Substitutions in a nanobody against a ubiquitin-like protein

The target is a ubiquitin-like domain-containing protein from Bacteroidota: MADYNETSVINVIIRLMPGGDELDVELPLYSTGKEIIEELLNSDLVPRNDPQGNPYTYKLVSKDSGMEIVPEKSLHSLGVKAGNTLLMMPELVAGA

The starting nanobody: QVQLVESGGGLVQAGGSLRLSCAASGITVSDYNNGWYRQAPGKERELVAGILASGDIKYYADSVKGRFTISRDNAKNTVYLQMNSLKPEDTAVYYCAANEGGEYGKTYWGQGTQVTVSS

Backbone model:
């Protein structure tokens, strides 16, 4: 499998909700919302489970546009620009 | 047995550059999330930069944004931190880490390398 080079990346700010901590994150430009969330869940950056042991579901929301980064679309196709802030938010399960 | 060995630290003037290396043995770095952390005297250890196992996502603390770059050479089983435009507040012991991923994954730590930035 060929790896893509760094010219296919974008730097965004990811704000981890609800705590509000921000990280400068370099992402593949053509990554989908689903791929980004899966990668970040595999890191130590966000909890995978609530205190009762139930798994969180996360979504990404652009602070700049107010729109969800839909899981199936890439940052490029949704018009995300370098320096934009994406909120990584746990989803409310039953009310969603 | 797992070993992470940092090198490349030292004394440098403000505005200068250093490249830290973390050579790993006993693990394959591309199977792990890799990171650099630092600890200044009297302060808690803090995240500096990370690169996820896939290599596709890198992340940085706000304090080093635009100045530091993490990278990984899988053939050499080595993780790097390029530090440019160094400031006195970057003075710390720098540690590399390899994390299995997930909330309960094991983290391996190196012994640290001192970086001192003089004004």

The site combines target strand residues 22–28, a helical stretch from Glu39 to Ser43, and the loop residues Asp44 and Leu45. Numbering is sequential along each chain and follows no antibody scheme. All structures and effects on binding come from computer prediction, not from measurement. Each round makes one nanobody substitution in the parent, the best design so far.

1. Problem: Lys58 in CDR2 lies against target Glu26, forming a salt bridge and a backbone-to-backbone hydrogen bond. What does K58I do? Solution: Predicted binding is much weaker, and no reliable pose emerges. Isoleucine keeps the backbone groups but lacks the charge, so the lysine side chain probably matters.

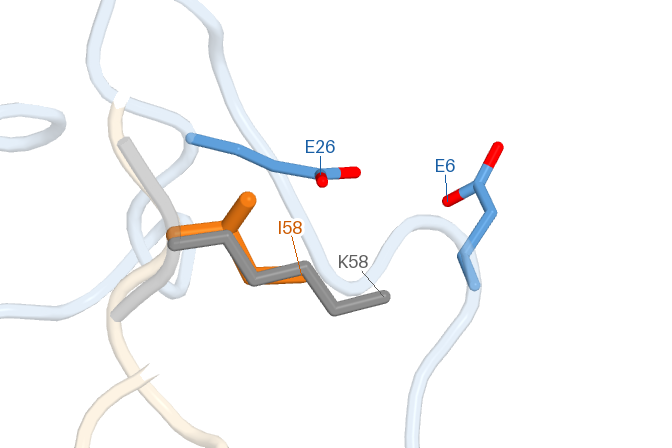
K58I near target Glu6 and Glu26, with the old side chain gray, the new one orange and target residues blue. These views use one predicted model apiece and draw its polar contacts as dashes; a bond that most other predictions lack is treated as absent in the text.

2. Problem: Asn33 in CDR1 hydrogen-bonds to the backbone of target Asn42. How does N33L fare? Solution: It is predicted to destabilize the complex greatly, leaving the docking uncertain. A likely cause is that leucine's side chain cannot hydrogen-bond.

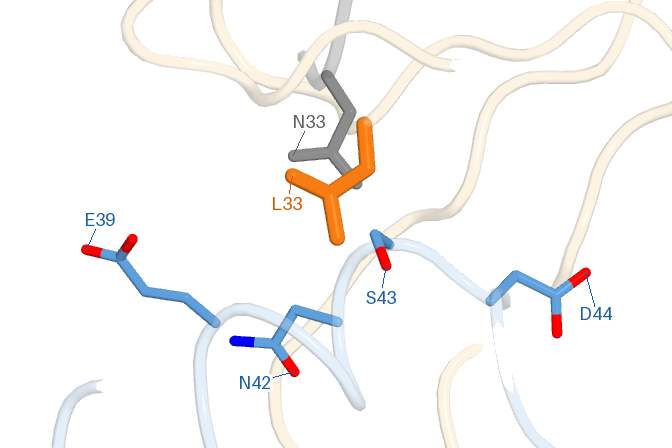
N33L with target Glu39, Asn42, Ser43 and Asp44.

3. Problem: Asp56 in CDR2 rests on target Pro28, close to the similarly charged Glu39. What follows from D56R? Solution: Predicted binding is much stronger, and this design becomes the parent. Arginine keeps the Pro28 contact, hydrogen-bonds to Ser31 and forms a salt bridge with Glu39, apparently turning repulsion into attraction.

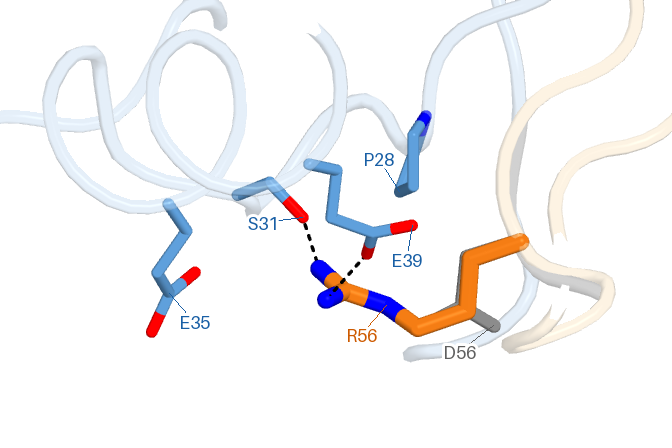
D56R with target Pro28, Ser31, Glu35 and Glu39.

4. Problem: Ile57 in CDR2 sits against target Leu27 and Glu39. What is the effect of I57V? Solution: The predicted effect is strongly negative. Valine touches the same residues, and nanobody Leu52 gains contact with target Ser43, so the contacts do not explain the loss. One carbon fewer may mean a looser fit.

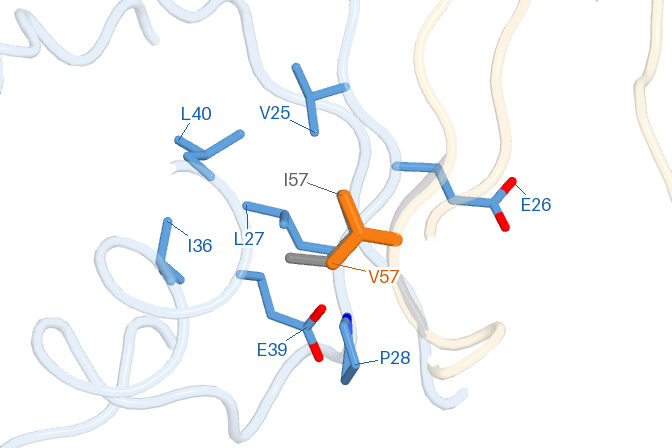
I57V with target Val25, Leu27, Glu39 and Leu40.

5. Problem: Tyr59 in CDR2 covers target Val25 and Leu45. What happens with Y59R? Solution: It is predicted to impair binding severely, with no dependable placement of the nanobody. This nonpolar patch probably suits an aromatic ring better than a flexible, charged chain.

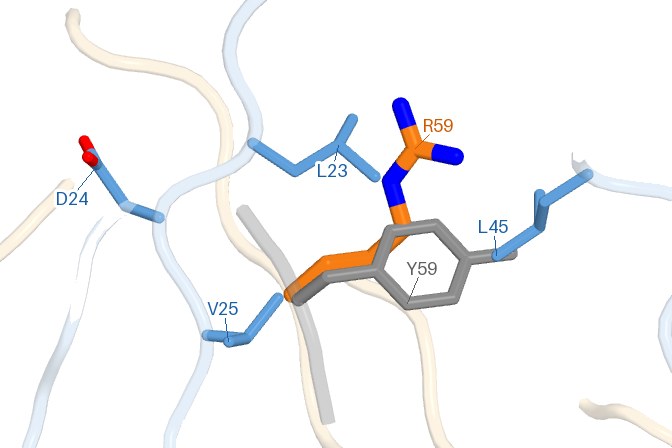
Y59R with target Leu23, Asp24, Val25 and Leu45.

6. Problem: The parent's Arg56 contacts target Pro28, Ser31 and Glu39. What does R56I do? Solution: Predicted binding is far weaker, and the pose is unresolved. Isoleucine offers neither the hydrogen bond nor the salt bridge, which plausibly contributes.

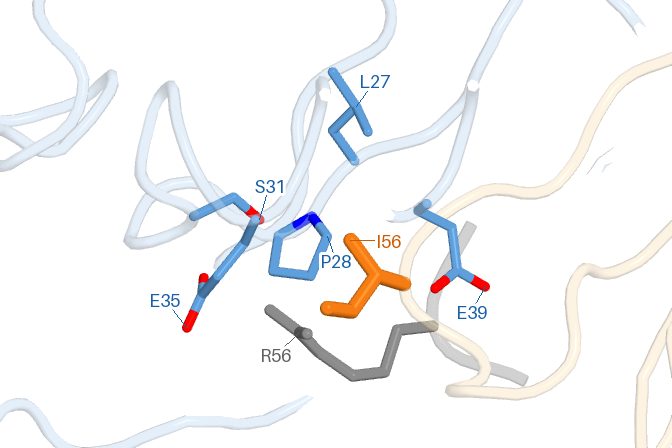
R56I with target Pro28, Ser31, Glu35 and Glu39.

7. Problem: Asn99 in CDR3 only grazes target Asp44. How does N99H compare? Solution: The predicted effect is negative. Histidine makes the same marginal contact, leaving the cause unclear.

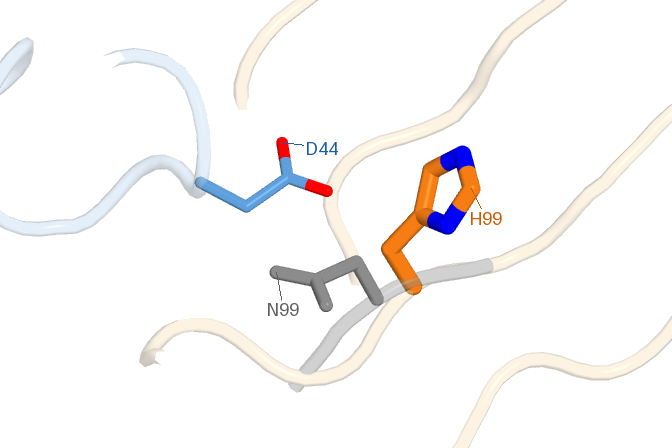
N99H beside target Asp44.

8. Problem: Arg56 pairs with target Glu39 while touching Pro28 and Ser31. What comes of R56S? Solution: Predicted binding is weaker. Serine merely brushes target residues 26–28 and Glu39. Nanobody Leu52 and Ile57 gain contacts with target Ser43 and Leu40 respectively, but these seem not to offset the lost salt bridge.

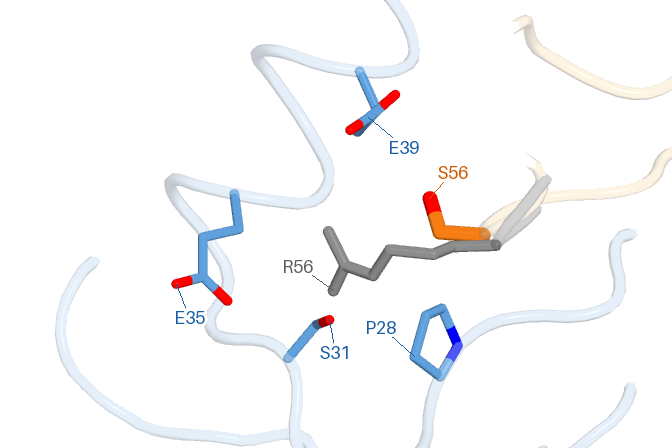
R56S with target Pro28, Ser31, Glu35 and Glu39.

9. Problem: Ser54 in CDR2 hydrogen-bonds to target Glu39. What does S54H change? Solution: It is predicted to destabilize the complex greatly, and no trustworthy pose results. The bulkier ring may be unable to bond where the small hydroxyl does.

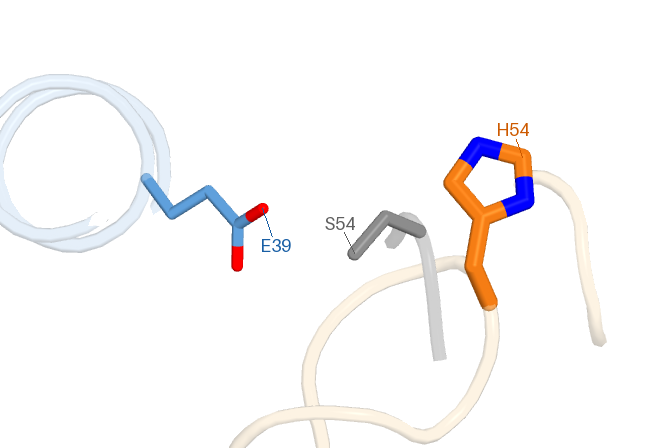
S54H beside target Glu39.

10. Problem: Arg56 reaches target Pro28, Ser31 and Glu39. What is the effect of R56G? Solution: Predicted binding is much weaker. Glycine has only faint contact with target residues 26–28, although nanobody Leu52 picks up target Ser43. The missing salt bridge probably hurts, and added loop flexibility may explain the larger loss than with serine.

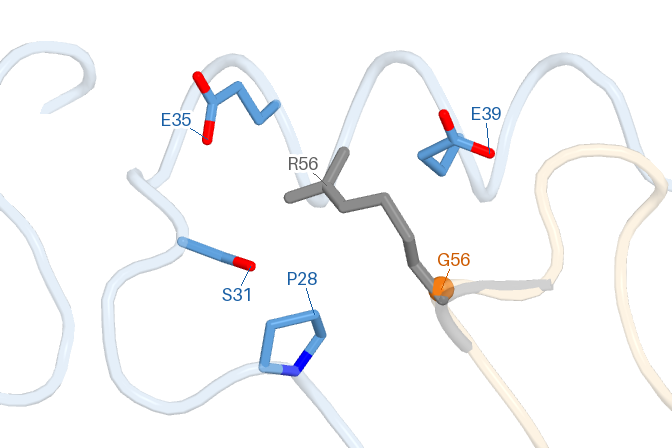
R56G with target Pro28, Ser31, Glu35 and Glu39.

11. Problem: In the parent, Leu52 in CDR2 lies against target Glu39 and Leu40. How does L52P fare? Solution: It is predicted to improve binding and is carried forward alongside Arg56. Proline only skims Glu39 and Ser43, but other contacts shift. Nanobody Ile57 gains target Val25, Tyr59 trades Val25 for Ser43, and framework Lys65 reaches target Ile13. Proline may help indirectly by holding CDR2 in a favorable shape.

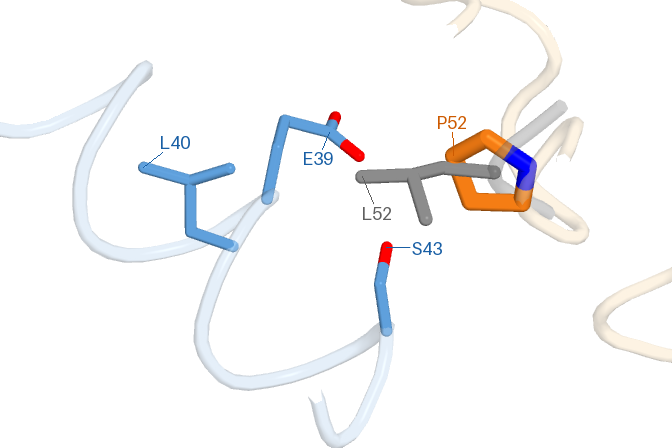
L52P with target Glu39, Leu40 and Ser43.

12. Problem: Ser54 still hydrogen-bonds to target Glu39. What does S54H do in the Pro52 parent? Solution: The predicted effect is again strongly negative. Histidine makes no lasting target contact, Arg56 loses its salt bridge, and Lys65 leaves target Ile13. Nanobody Arg56 and Ile57 gain backbone hydrogen bonds with Glu39, Asn33 meets target Ser43, and Asp62 no longer sits near target Glu22. These gains seem not to replace the original bonding around Glu39.

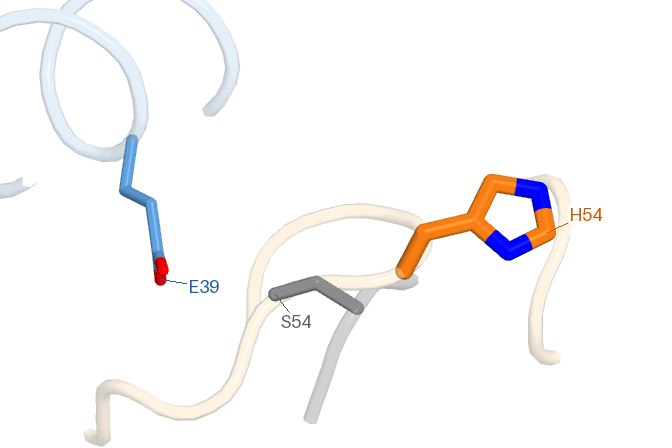
S54H in the Pro52 design, beside target Glu39.

13. Problem: Ile57 now touches target Val25, Leu27 and Glu39. What follows from I57N? Solution: Predicted binding is far weaker, with no credible docking. A polar amide is probably a poor match for this largely nonpolar surface.

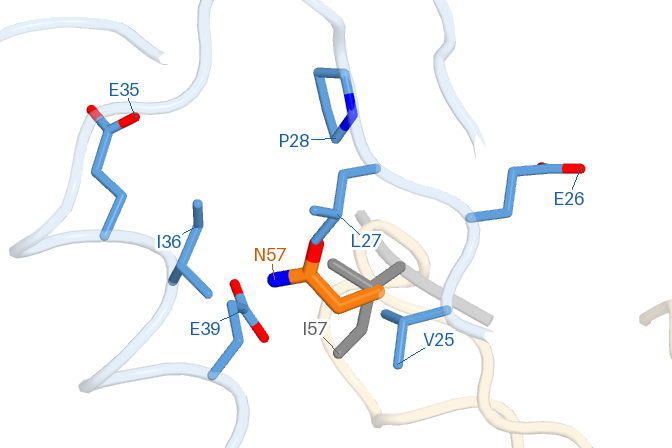
I57N laid onto the parent's pose, with target Val25, Leu27, Ile36 and Glu39.

14. Problem: In this parent, Arg56 lies along target Glu39 and forms a salt bridge with it. How does R56L compare? Solution: It is predicted to impair binding. Leucine still touches Glu39, while nanobody Lys65 loses target Ile13. Contact without a complementary charge appears to be worth less here.

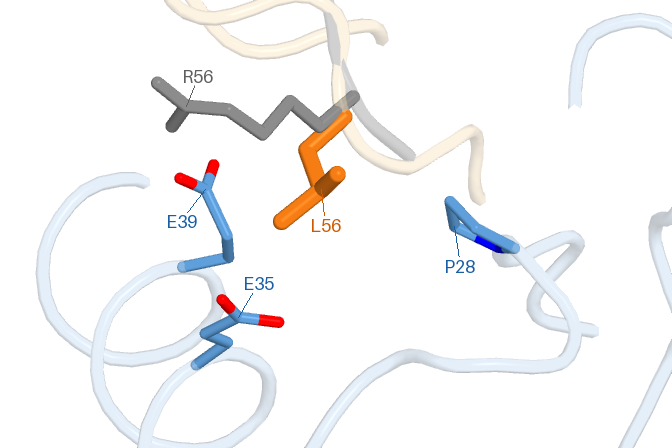
R56L with target Pro28, Glu35 and Glu39.

15. Problem: Tyr59 now rests on target Ser43 and Leu45. What happens with Y59L? Solution: The predicted effect is strongly negative. Leucine touches Val25 and Leu45 but not Ser43, and nanobody Lys65 loses target Ile13. Taken with Y59R, this suggests that tyrosine's size and shape matter beyond hydrophobicity alone.

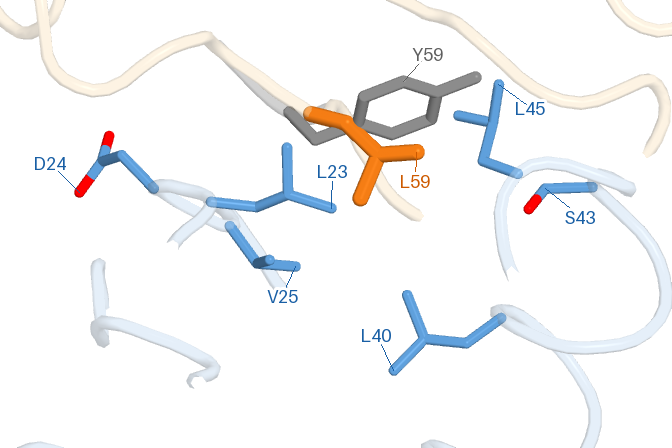
Y59L with target Val25, Leu40, Ser43 and Leu45.

16. Problem: Ile57 sits among target Val25, Leu27 and Glu39. What does I57K do? Solution: It is predicted to destabilize the complex greatly, and the pose becomes unreliable. Although Glu39 is nearby, lysine would probably bury its charge against nonpolar residues.

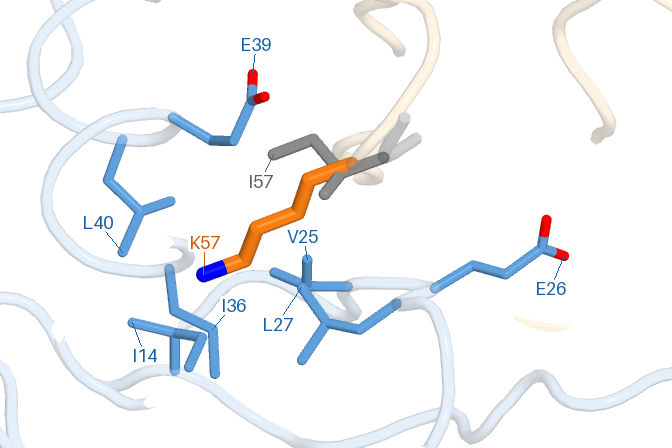
I57K laid onto the parent's pose, with target Val25, Leu27, Glu39 and Leu40.

The best design overall carries D56R and L52P. Its interface is modelled with confidence, and its predicted binding is much stronger than that of the starting nanobody.

Its sequence: QVQLVESGGGLVQAGGSLRLSCAASGITVSDYNNGWYRQAPGKERELVAGIPASGRIKYYADSVKGRFTISRDNAKNTVYLQMNSLKPEDTAVYYCAANEGGEYGKTYWGQGTQVTVSS

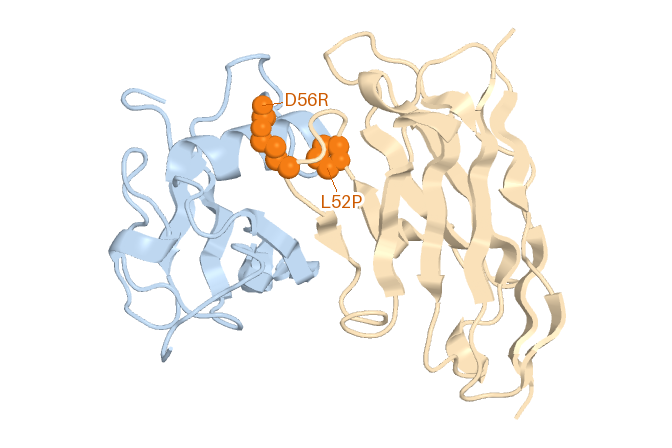
The final complex, with the target pale blue, the nanobody pale orange and the side chains that differ from the start as orange spheres.

The predictions favor an interface carried mainly by CDR2. Target Glu39 is best served by a small hydrogen-bonding serine at nanobody position 54 and a positive arginine at 56. Isoleucine at 57 suits target Val25 and Leu27, tyrosine at 59 covers Ser43 and Leu45, and proline is preferred to leucine at 52. Nanobody Lys58 and Tyr60 make backbone hydrogen bonds with target Glu26 and Asp24, while Asn33 bonds to the backbone of target Asn42.

The predictions disfavor acidic or uncharged residues at 56, histidine at 54 or 99, and nonpolar replacements at 33 or 58. They also argue against smaller, polar or charged residues at 57, and against exchanging the ring at 59 for leucine or arginine.